Mutating a minibinder against HxlR

The target is the HTH-type transcriptional activator HxlR from Paenibacillus: MDSTMASCGDNTALARSVLKILEGKWTFHVLAQLSKKQPLRFNELRRQLGNMNTKGLTDTLRHLEKNEIIDREVFPTVPVSVQYSLTPKGLEMLVVLAAMKQWGQKWLS

The starting minibinder is: MVSIEEIRNLLSRDDVDAHYAFFAAMREQVKRAREASGGDSDLEDLERLLEKLEERMRDFKEFLESQ

Computed backbone of the complex, before any changes:
């Protein structure tokens, strides 16, 4: 591996990969709601977000689930119940955001 | 140590400005690094991602203000 070229690119690609977890349209909205109360059903999340774009919310939830930030659980009720909650990885991501907030408050405001 | 209460308040209206400022500061530093490197494509991609995150945070702030 060419250390000059690869070291800059490797660190940048890793940083980008971590930040891409947060890129969804409703990501901060979803994380905020789940941090206040979990688990939440899809329609509970949708109502808290003003009953807006179902596709956008679905895409955001799928992205967060794919990255293991949230867990999607299906209960065998009648009718079937689907709920979302933060995983341990998701909670650690929120700790990272809290650290960024604290740093920003101290040094950038 | 970050408490659970701090996590629950993390994405409140008052905290959104701090997150936005952090992303903006990161983007400015990435921009300077990109200019110093003569146009590194990985830095360009990171700069665009940070710009998107600033936009997401701005949208979230507007949502919170509309509540």

Every structure and outcome here is a computed prediction, and no binding was measured.

What happens when the binder takes D59E and F60M? Asp59 grazes the target's His29, while Phe60 rests against Phe28, His29 and Ala32. Predicted affinity falls sharply, and the binder has no reliable placement. Losing the ring may contribute, but the mutations cannot be separated.

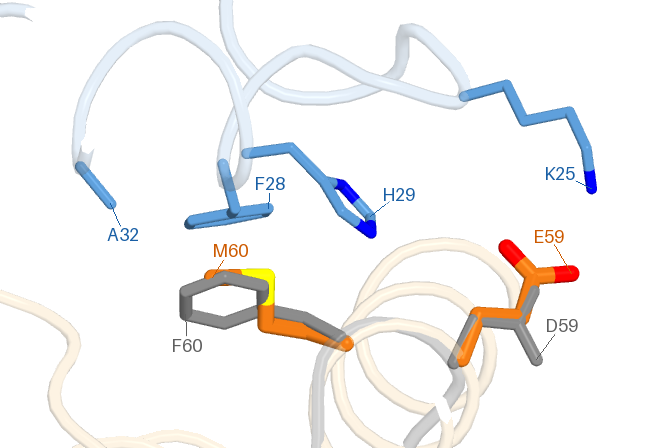
F60M and D59E near target Phe28 and His29, with old side chains gray, new ones orange and target residues blue. Throughout, dashed lines are the polar contacts of just the one model drawn; a bond that most other predictions lack is treated as absent in the text.

How do L49F and L53W fare in the binder's third helix? Leu49 touches target Arg16, Leu19 and Lys20, and Leu53 touches Leu19 and Leu22. The predicted effect is strongly negative. No dependable complex emerges, perhaps because aromatic rings crowd these leucine sites.

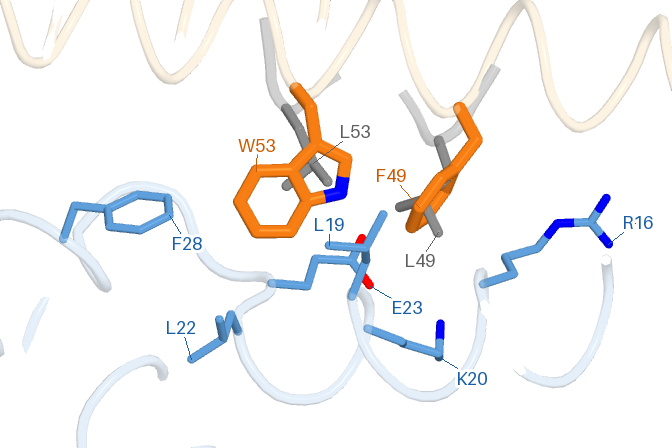
L53W and L49F near target Arg16, Leu19 and Leu22.

The next candidate pairs L46E, at a leucine touching target Thr12 and Arg16, with F63L, at a ring touching target His29 and Leu49. What follows? Predicted affinity plunges, and the binding position becomes uncertain. Either mutation could remove useful hydrophobic surface.

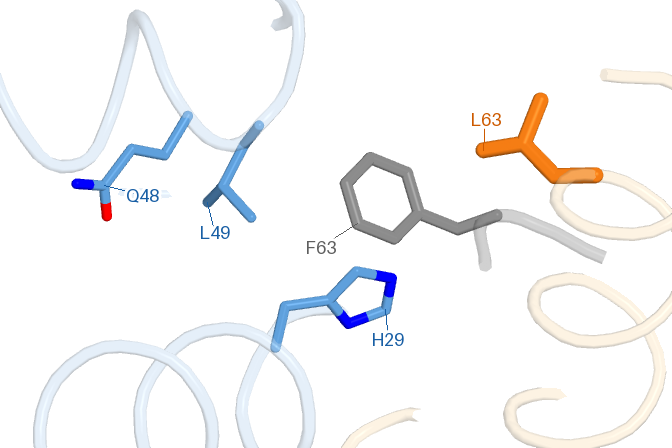
F63L overlaid on the earlier pose, near target His29 and Leu49.

What about L11D, D45V and M57I? Binder Leu11 lies against target Phe28, Leu31 and Ala32, Asp45 against Arg16, and Met57 against Phe28. The predicted effect is severely negative, with no credible docking. Putting aspartate's charge on a hydrophobic patch is one plausible cause.

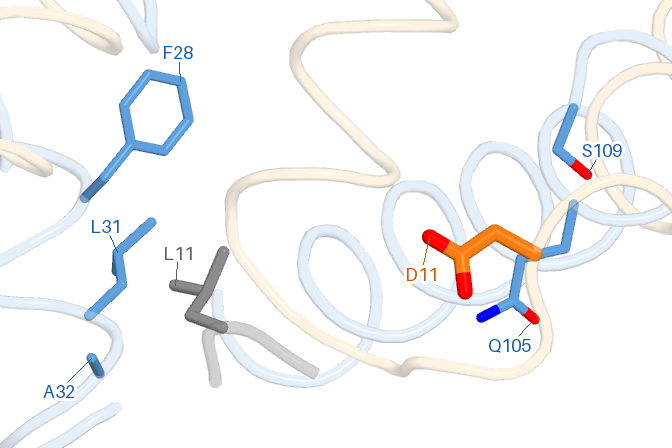
L11D overlaid on the earlier pose, near target Phe28, Leu31 and Ala32.

Suppose that same loop leucine takes L11F, while D15G removes a salt bridge to target Lys101. Which way does the prediction go? Predicted affinity rises, making this the best design so far. Phe11 leaves target Phe28 but keeps Leu31 and Ala32 and reaches Ser35 and Leu94, while Gly15 only brushes Lys101. The ring may fill the patch better, though glycine could also help.

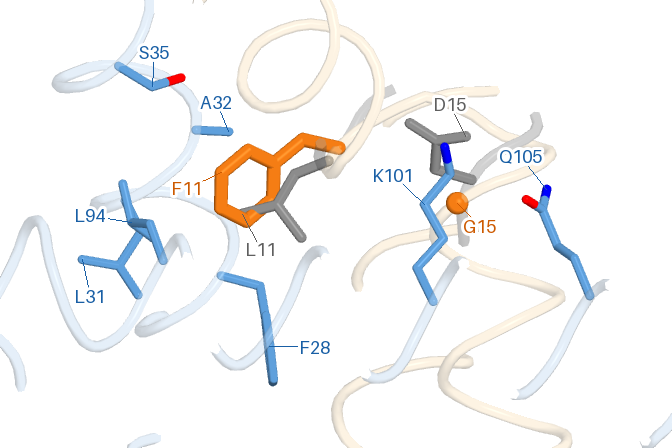
L11F and D15G near target Leu31, Ala32, Leu94 and Lys101.

With those two carried forward, what do F23L and D42Q do? Binder Phe23 touches target Met100, and Asp42 skims Thr12 and Arg16. Predicted affinity falls. Leu23 makes no lasting contact and Gln42 only skims Arg16, so the lost ring may be the cost.

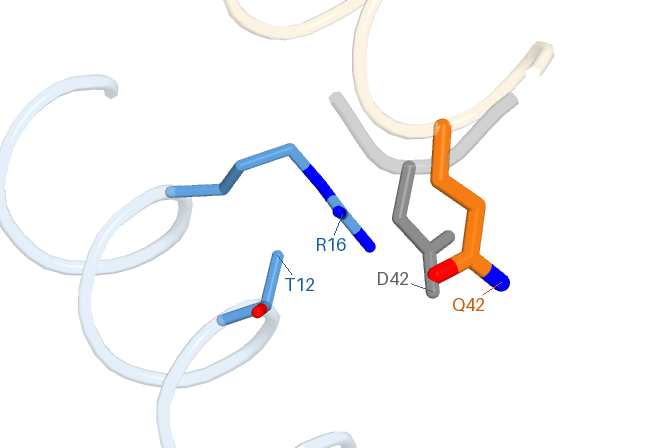
D42Q near target Thr12 and Arg16.

How does the binder respond to I7F with F11M? Ile7 just reaches target Leu94, while Phe11 covers Leu31, Ala32, Ser35 and Leu94. The predicted effect is strongly negative. Phe7 now meets target Leu31, Ser35, Leu86 and Leu94, but Met11 keeps only Ala32. A ring at 7 apparently cannot replace one at 11.

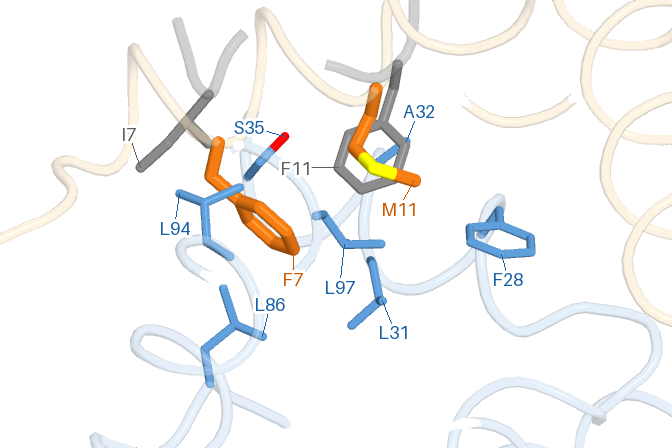
F11M and I7F near target Leu31, Ala32 and Leu94.

What comes of L10F and L49M? Binder Leu10 sits against target Leu94, Leu97 and Lys101, and binder Leu49 against Arg16, Leu19 and Lys20. Predicted affinity falls steeply, and the complex is poorly defined. Both replacements are hydrophobic, so shape may matter at one or both sites.

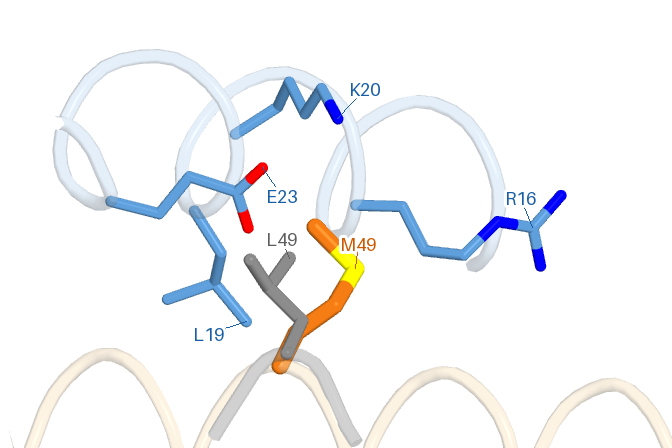
L49M near target Arg16, Leu19 and Lys20.

What is the effect of R56Q, D59S and F63T together? Binder Arg56 hydrogen-bonds to the backbone of target Glu23 and lies along Gly24, Lys25 and Phe28. Asp59 and Phe63 adjoin His29, with Phe63 also touching target Leu49. The predicted effect is very negative, leaving no trustworthy pose. The shorter side chains may fail to reach these partners.

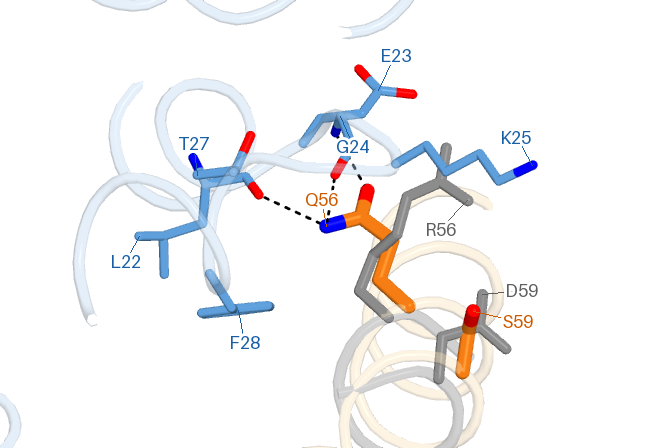
R56Q and D59S near target Glu23, Lys25 and Phe28.

Where do F23Y and D42S lead, replacing the binder's ring on target Met100 and its aspartate near Thr12 and Arg16? Predicted affinity is essentially unchanged, so neither is kept. Tyr23 still touches Met100, suggesting either ring serves. Ser42 hydrogen-bonds to target Thr12 without a net gain.

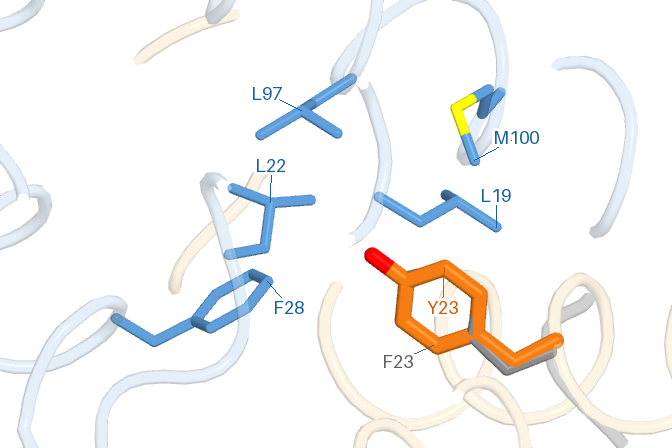
F23Y near target Leu97 and Met100.

How much do F22A and F60L matter? Binder Phe22 contacts target Met100, Trp103 and Leu108, and Phe60 contacts Phe28, His29 and Ala32. Predicted affinity holds about level, and the candidate is set aside. Ala22 retains only Met100 and Leu60 only His29, but binder Phe11 and Phe23 now reach target Phe28, possibly compensating.

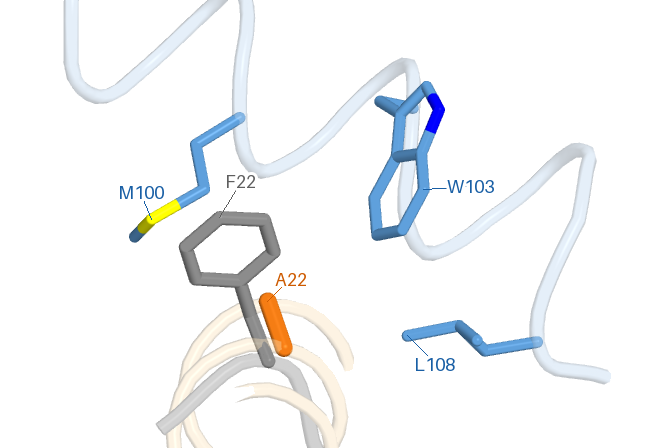
F22A near target Met100, Trp103 and Leu108.

Consider A18Q, at an alanine facing target Lys101 and Gln105, with M57L, at the methionine on target Phe28. What changes? The predicted effect is about neutral, and neither is adopted. Both new residues keep the same partners, suggesting some latitude here.

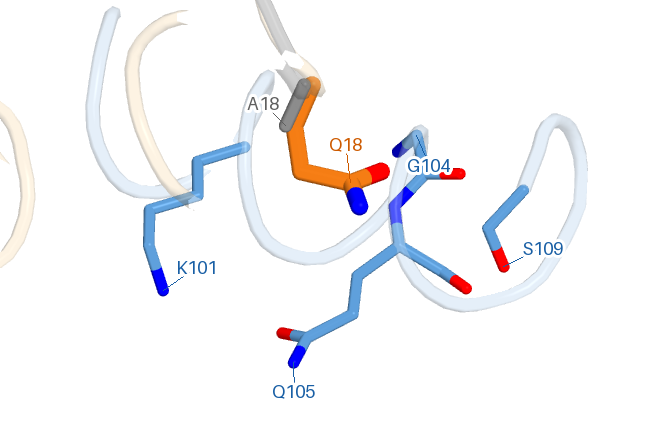
A18Q near target Lys101 and Gln105.

What if F23L accompanies F63T, replacing the binder's rings on target Met100 and on His29 and Leu49? Predicted affinity drops drastically, and no clear pose remains. F23L cost less alongside D42Q, which casts suspicion on the loss of Phe63.

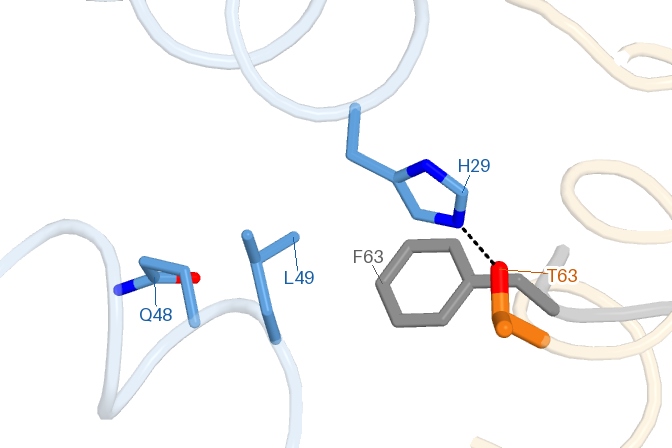
F63T near target His29 and Leu49.

How do E6D, H19L and D42Q combine? Binder Glu6 hydrogen-bonds to target Gln102, and Asp42 skims Thr12 and Arg16. Binder His19 touches target Leu97, Met100 and Lys101 and hydrogen-bonds to the Leu97 backbone. The predicted effect is positive, and all three enter the best design so far. Asp6 keeps its bond and Gln42 stays peripheral. The new leucine loses the backbone bond and Met100 but still touches Leu97 and Lys101. It may suit this largely nonpolar surface, though its share is not isolated.

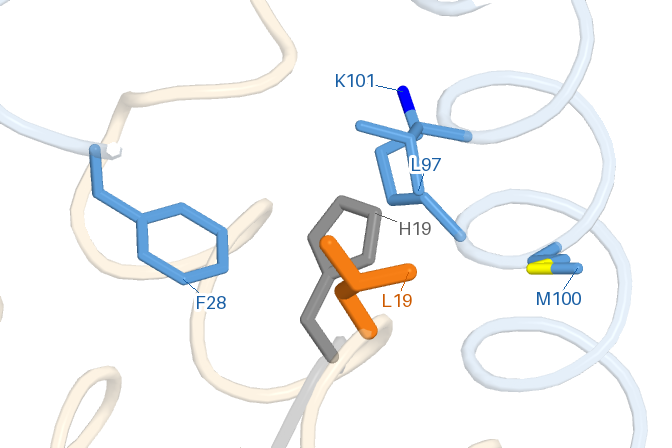
H19L near target Leu97, Met100 and Lys101.

What do R8K, L10R and L53F bring? Binder Arg8 brushes target Ser35, Leu10 touches Leu97, Ala98 and Lys101, and Leu53 now touches Leu22 and Phe28. Predicted affinity falls a long way, with no convincing placement. A charge at 10 could clash with its hydrophobic neighbors, and another ring at 53 could be too bulky.

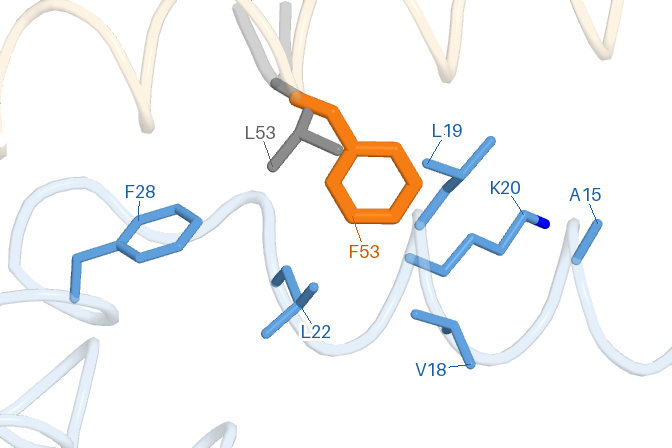
L53F overlaid on the earlier pose, near target Leu22 and Phe28.

And L19F with L53V, replacing the binder leucines on target Leu97 and Lys101 and on Leu22 and Phe28? Predicted affinity scarcely moves, so both are left behind. Phe19 adds target Phe28 and Met100, and Val53 adds target Leu19 and Glu23. Extra contacts evidently need not improve the prediction.

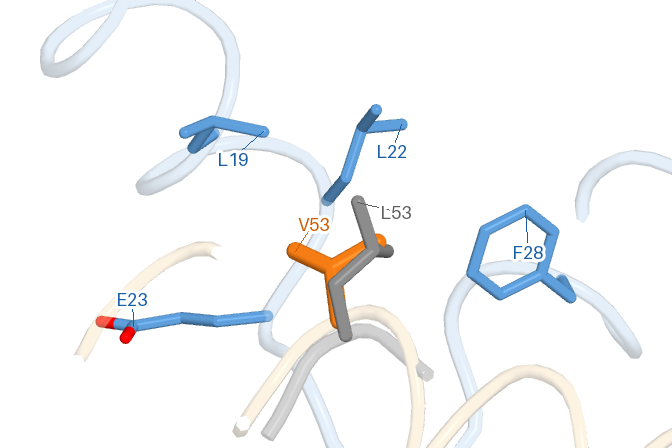
L53V near target Leu19, Leu22, Glu23 and Phe28.

What results from L53I with F60L? Binder Leu53 meets target Leu22 and Phe28, and Phe60 meets Phe28, His29 and Ala32. Predicted affinity rises, and this becomes the best design so far. Ile53 adds Glu23, while Leu60 gives up Ala32. F60L brought no gain alongside F22A, so isoleucine's branched shape may be the advantage, although it is never tested alone.

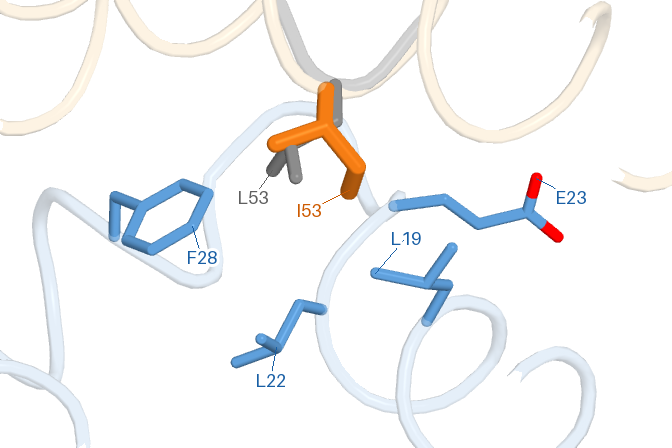
L53I near target Leu22, Glu23 and Phe28.

How do R8E and L49I compare with that design? Binder Arg8 lightly touches target Ser35 and Lys36, and binder Leu49 lies on Arg16, Leu19 and Lys20. The predicted effect is negative. Both replacements keep the same partners, so the contacts do not explain the decline.

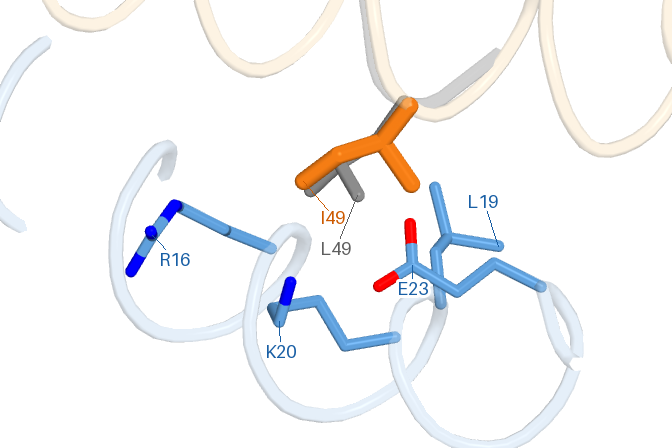
L49I near target Arg16, Leu19 and Lys20.

What happens with I7L, I53L and D59E? Binder Ile7 touches target Leu94 and Val95, Ile53 touches Leu22, Glu23 and Phe28, and Asp59 grazes His29. Predicted affinity falls. Leu7 keeps its partners, Leu53 trades Glu23 for target Leu19, and Glu59 forms a salt bridge with Lys25. This fits a preference for isoleucine at 53, though the other mutations may contribute.

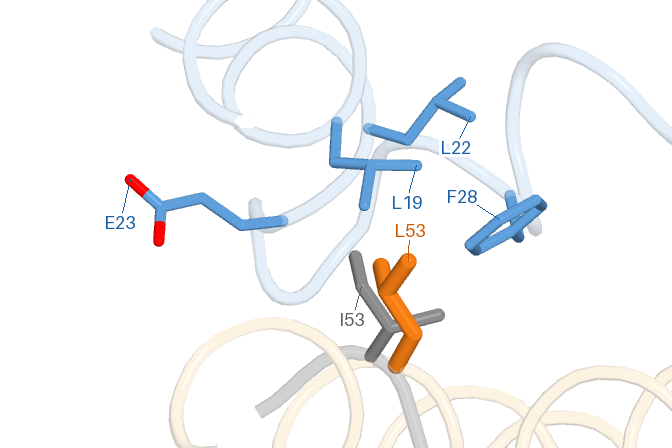
I53L near target Leu19, Leu22, Glu23 and Phe28.

The best design overall carries E6D, L11F, D15G, H19L, D42Q, L53I and F60L, with a confidently modelled interface and predicted affinity far above the start: MVSIEDIRNLFSRDGVDALYAFFAAMREQVKRAREASGGDSQLEDLERLLEKIEERMRDLKEFLESQ

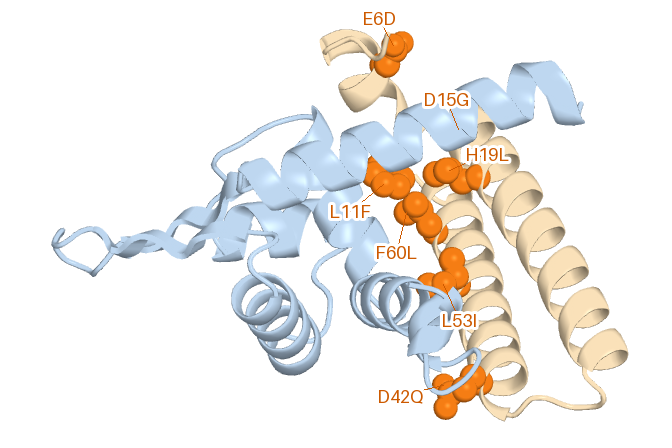
The final complex, with the target pale blue, the binder pale orange and mutated side chains as orange spheres.

The predictions favor a mostly hydrophobic binder face with carefully sized side chains, though every preference is inferred from combined mutations. Against target Phe28, Leu31, Ala32 and Leu94, they favor phenylalanine at binder position 11. Around target Leu97 and Lys101, they favor leucine at 10, leucine or phenylalanine at 19, and an aromatic ring at 23.

Along the third helix, they favor leucines at 46 and 49 against the target's Thr12 to Lys20 stretch, isoleucine at 53 against Leu22 and Phe28, and arginine at 56 reaching the Glu23 backbone. Beside target His29, leucine serves at 60, and phenylalanine is preferred at 63.

They disfavor charges at 10, 11 and 46, aromatic bulk at 49 and 53, and smaller side chains at 63. An added hydrogen bond or salt bridge at the edge does not ensure higher predicted affinity.